Side-chain recognition between a minibinder and endoribonuclease YbeY

An aspartate on a β-strand, with leucines and aromatic rings nearby, marked the site where a 69-residue minibinder met endoribonuclease YbeY from a Rhodospirillaceae bacterium. All structures and effects on binding were computed rather than measured.

Target sequence: MDKSFFVDVTIDIAVERDVPSNIADAIKKVTRLAWHKIDMGNFSAELSMLLTTDAQVSRLNKDYRNKDKPTNVLSFSAADNSACLPDGVPVLLGDVVLGFETIREEAARHGKTFLDHACHLSVHGVLHLAGFDHATDESANEMQGLEIAVLAAAGIGDPYHTWVDAVE

Starting binder: MELERYLQKTKLYDYVIFVLGDAQLFVRHEKGGKEYNLRITHKGKEYRVILEKELTKEDAREIAEAVLQ

That aspartate, the target's Asp95, hydrogen-bonded to the binder loop spanning positions 10 to 12. The binder's strands lay against a hydrophobic stretch from Leu85 to Leu92 and presented arginines to the acidic Asp8 and Glu46. Each design below was compared with the parent sequence, the best obtained up to that point.

Per the model, Y6P+L12V+F26W+R39K probably lowered affinity sharply. No reliable pose emerged. In the parent, binder Tyr6 had rested on target Leu85 and Pro86, loop residue Leu12 on Leu50 and Leu60, and Phe26 on Pro90 and Leu92, while Arg39 paired with both acids. Proline suits strands poorly and valine shortens leucine's reach, but no single cause could be assigned.

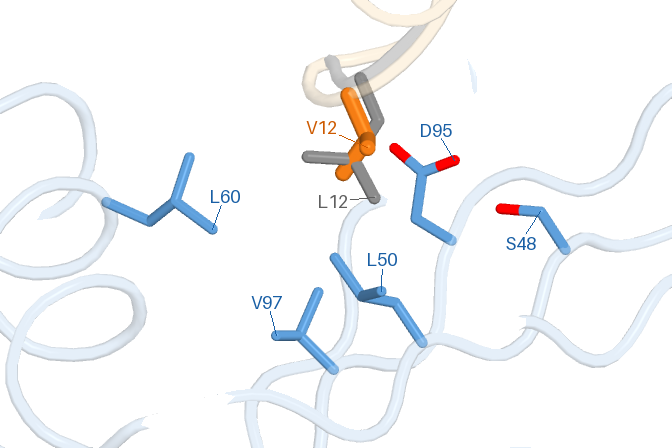
L12V near target Leu50, Leu60 and Asp95, with the old side chain gray, the new one orange and target residues blue. The close-ups each come from a single predicted structure, whose polar contacts are dashed; the discussion ignores those that don't recur across predictions.

For K9L+R28N, predicted binding moved steeply downward. The complex could not be modelled with confidence. Binder Lys9 had only grazed target Ala78, whereas Arg28, on the third strand, had formed a salt bridge with Asp8. Short, neutral asparagine cannot replace that bridge, making it the likelier culprit.

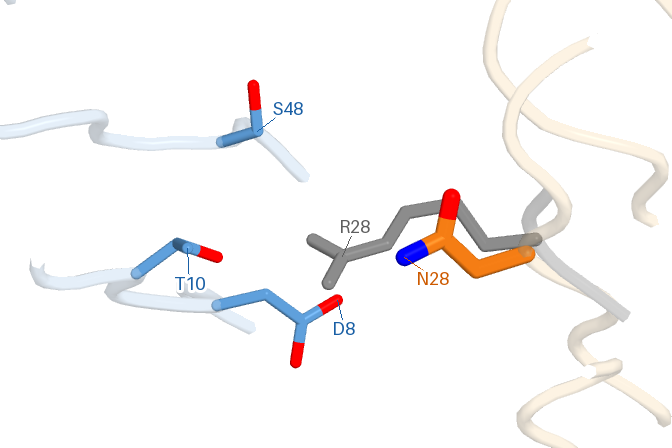
R28N, laid onto the earlier design's pose, near target Asp8, Thr10 and Ser48.

Applied to the parent sequence, T10S+F26L favored binding in the model. Binder Ser10 kept the hydrogen bond to target Asp95 and added packing against Leu92. Leu26 made less contact than phenylalanine had, yet binder Gln8 gained hydrogen bonds to the backbone of target Pro90 and Leu92. Smaller side chains may have let the surfaces settle together. Both substitutions were carried forward.

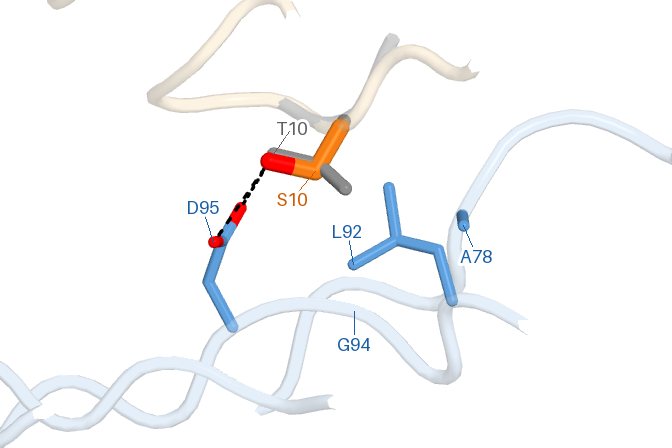
T10S near target Leu92, Gly94 and Asp95.

Judged against this new parent, Y6W+Y13A+Y15F conferred diminished predicted binding. Binder Trp6 and Phe15 preserved the tyrosines' packing, but Ala13, on the second strand, no longer reached target Ser48. Binder Arg39 and Arg48 also lost their salt bridges to Asp8. The design was set aside.

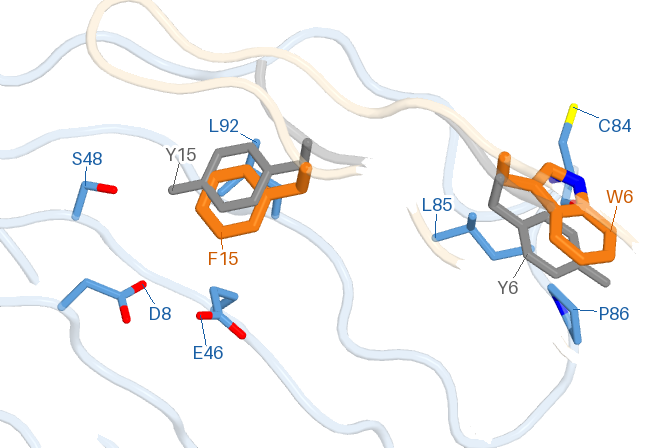
Y15F and Y6W near target Glu46, Leu85, Pro86 and Leu92.

With Y6F+K9F+L12F+Q24Y, the binder was expected to hold the target less strongly. Binder Phe6 and Phe9 kept their predecessors' contacts, and Phe12 additionally reached target Val97. Binder Tyr24 exchanged a hydrogen bond to the Gly88 backbone for packing on Val89 and Pro90, while Arg39 lost its bridge to Asp8. Extra aromatic contact apparently did not repay the polar losses.

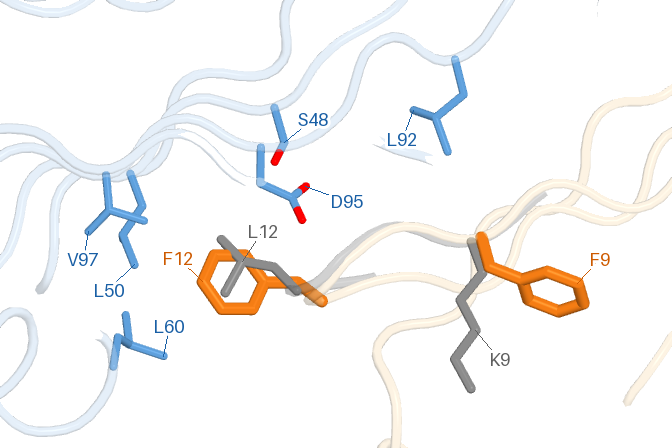
L12F and K9F near target Leu50, Leu60, Leu92 and Val97.

The sequence containing L12M+R28Q bound more loosely in the prediction. Binder Met12 retained target Leu60 but lost Leu50, suggesting a poorer fit than leucine. Gln28 reduced a salt bridge with Asp8 to a hydrogen bond, and binder Arg39 and Arg48 lost their bridges to the same acid.

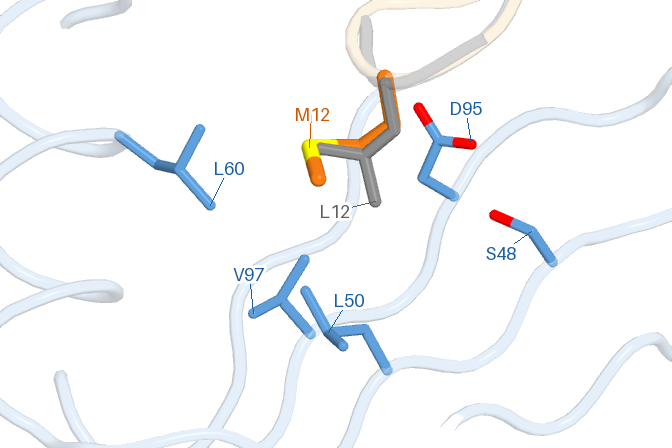
L12M near target Leu50, Leu60 and Asp95.

According to the model, S10D+Y15A probably weakened affinity greatly. No dependable pose remained. Aspartate replaced the serine bonded to target Asp95, presumably setting like charges together, and alanine removed the ring that had covered Glu46 and Leu92.

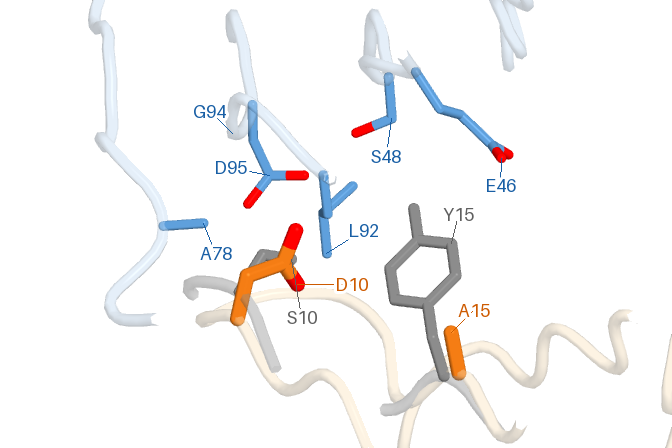
S10D and Y15A near target Glu46, Leu92 and Asp95.

For Y15R+Q24F, the computed direction of binding was far downward. Binder Arg15 gained a salt bridge to target Glu46 and a hydrogen bond to the Pro90 backbone, while Phe24 traded its predecessor's hydrogen bond for packing on Gly88 and Val89. Binder Gln8, however, lost both bonds to the target backbone. Arginine may have competed with it for Pro90.

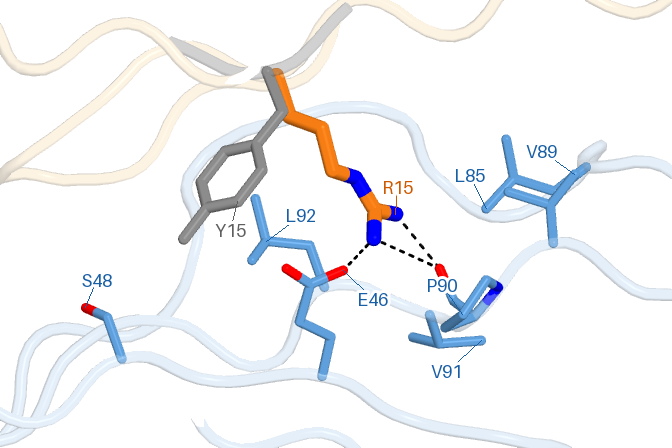
Y15R near target Glu46, Pro90 and Leu92.

Introduced into the parent, L12E+Y15H+I17L strongly disfavored predicted binding. The model found no convincing arrangement. Glutamate put a negative charge where leucine had met target Leu50, Leu60 and Asp95, a probable mismatch with all three. The other substitutions altered second-strand residues that had touched Glu46, Leu92 and Val89.

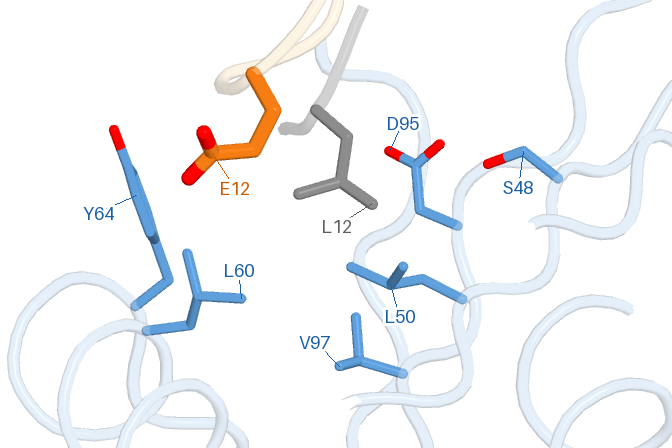
L12E near target Leu50, Leu60 and Asp95.

Compared with the parent, K11I+Y15M+Q24M+Y47I conferred improved binding in the model. Binder Ile11 kept the backbone bond to target Asp95 and packed against Tyr64 as well as Phe76, aromatic partners suited to a hydrophobic side chain. Met15 preserved contact with Glu46 and Leu92, Met24 exchanged the Gly88 bond for packing on Pro90, and Ile47 made no steady contact. Binder Arg39 and Arg48 again lost their bridges to Asp8, so that loss alone probably did not explain the earlier declines. This design became the parent.

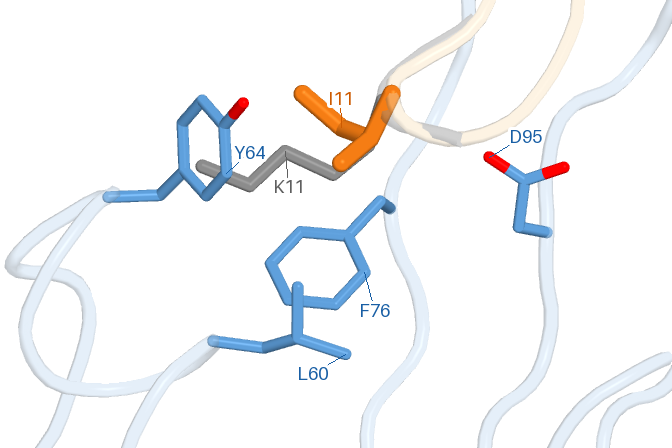
K11I near target Tyr64, Phe76 and Asp95.

Edited by Y6Q+I11T+I17V+R39H, the binder was predicted to bind far less strongly. Binder Thr11 and Val17 kept their partners, but Gln6 lost target Leu85. His39, on the fourth strand, gave up both Phe6 and Glu46, and binder Arg28 lost its bridge to Asp8. Histidine probably lacked the reach and steady charge this patch favored.

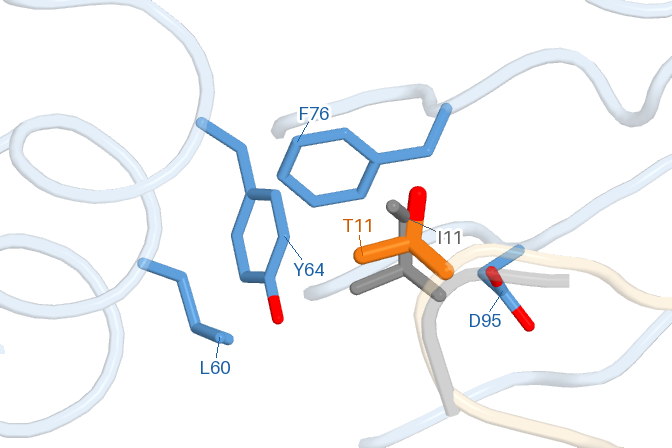
I11T near target Tyr64, Phe76 and Asp95.

The sequence carrying L7W+L26R+R28E+R39S bound much more loosely in the model. Binder Trp7 gained contacts along target Asp80 to Ser82, and Arg26 bridged to Glu46. Against these gains, Glu28 brought a like charge close to Asp8, and Ser39 lost Phe6 and Glu46. Repulsion and lost anchoring seemed to outweigh the additions.

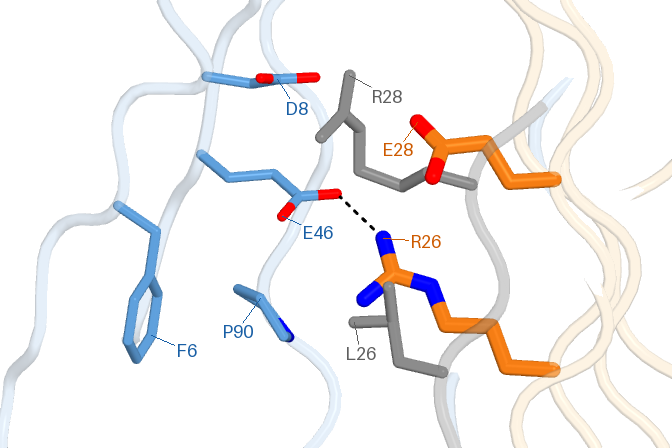
R28E and L26R near target Phe6, Asp8 and Glu46.

Per the model, E4Q+S10D+L12M probably reduced affinity. Binder Gln4 shed only a marginal contact with target Pro86. Asp10 replaced a hydrogen bond to Asp95 with an encounter of like charges, and binder Ile11 lost its backbone bond there. Met12 lost its own backbone bond and again missed Leu50, suggesting a loosened loop.

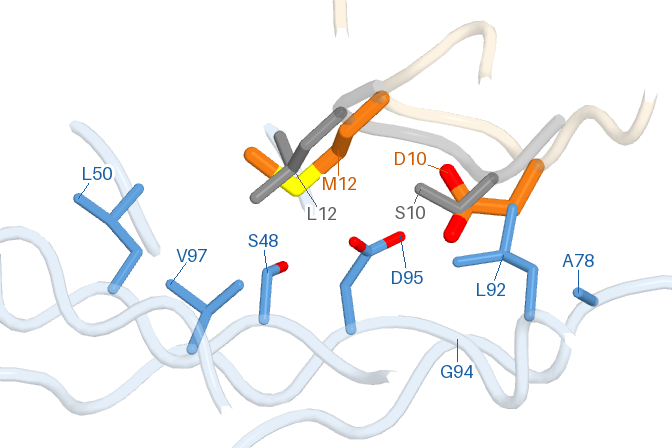
S10D and L12M near target Leu50, Leu92 and Asp95.

For K9S+Y13H+I17T, predicted binding moved upward. Binder Ser9 remained peripheral, and Thr17 packed on target Val89 as isoleucine had. His13 kept a hydrogen bond that tyrosine had acquired to Asp8, but lost target Thr10 and Ser48. The contacts did not explain the gain. All three substitutions entered the parent.

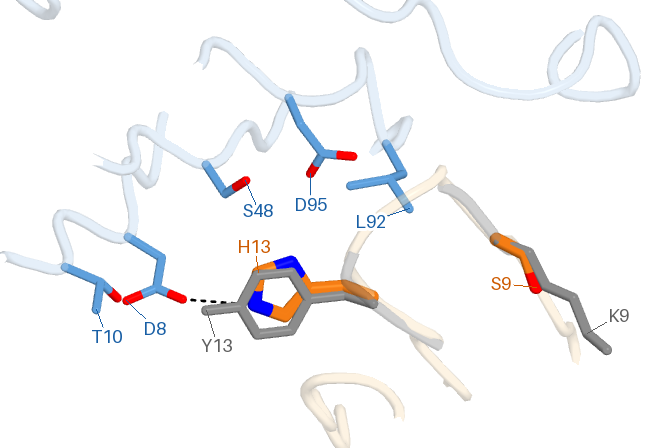
Y13H and K9S near target Asp8, Thr10, Ser48 and Leu92.

Applied to that parent, Q8D+L12A+R39L heavily disfavored binding in the prediction. No trustworthy pose was obtained. At binder position 8, aspartate lacked the amide donor that glutamine had offered the backbone of target Pro90 and Leu92. Alanine removed most of the side chain facing Leu50 and Leu60, and Leu39 could not pair with Glu46.

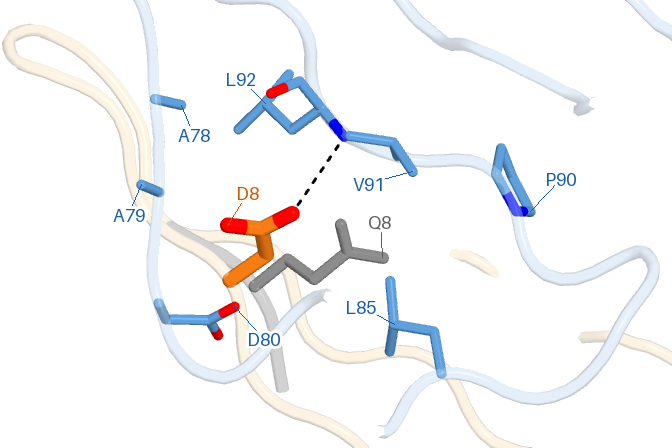
Q8D near target Leu85, Pro90, Val91 and Leu92.

Judged against the parent, Q8K+S9V+R28M conferred greatly diminished predicted binding. Binder Lys8 bonded to the backbone of target Asp80 instead of Pro90 and Leu92, and Val9 stayed marginal. Met28 touched Glu46 but forfeited arginine's salt bridges to it and Asp8. Binder His13 shifted from Asp8 to Ser48 and Asp95, apparently without compensating.

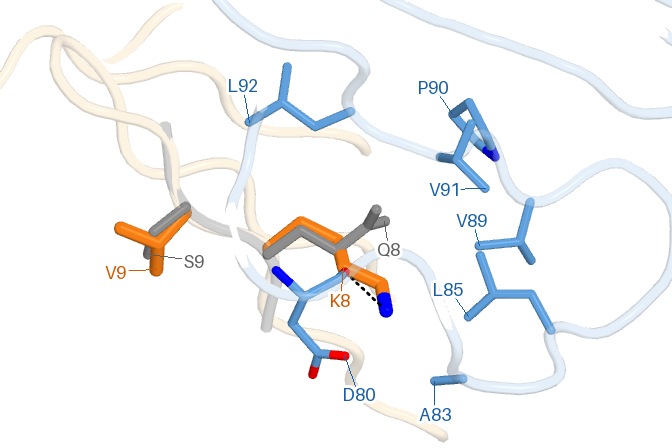
Q8K and S9V near target Asp80, Pro90 and Leu92.

The best design therefore combined T10S+F26L, K11I+Y15M+Q24M+Y47I and K9S+Y13H+I17T. Its interface was modelled confidently, and its predicted binding was far better than the starting binder's.

Final binder: MELERYLQSSILHDMVTFVLGDAMLLVRHEKGGKEYNLRITHKGKEIRVILEKELTKEDAREIAEAVLQ

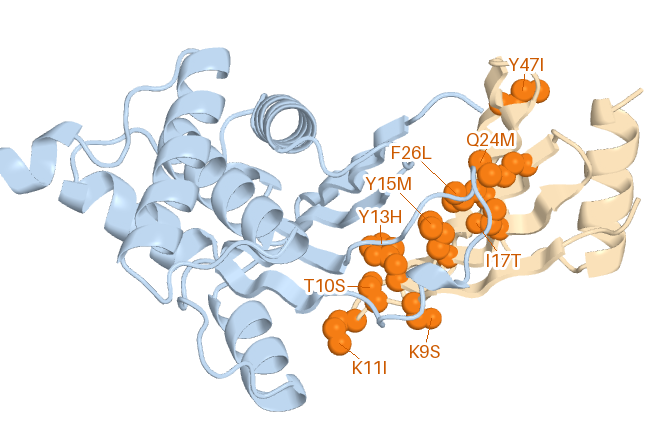
The final complex, with the target pale blue, the binder pale orange and side chains differing from the start as orange spheres.

Because no substitution was tested alone, the preferences at individual positions remained inferences. In the binder loop, the predictions favored a small hydroxyl side chain at 10 for target Asp95, a hydrophobic one at 11 for Tyr64 and Phe76, and leucine at 12 for Leu50 and Leu60, with the backbone of 11 and 12 also bonded to Asp95. Along the target's hydrophobic stretch, they favored binder Tyr6 for packing, Gln8 for backbone hydrogen bonds, and aliphatic side chains at 15, 24 and 26. Around target Asp8 and Glu46, they favored arginines at 28 and 39 and accommodated a hydrogen-bonding histidine at 13. They disfavored designs that placed acids at binder positions 8, 10, 12 or 28, replaced Leu12 or either arginine, or gained new contacts at the expense of Gln8's hydrogen bonds.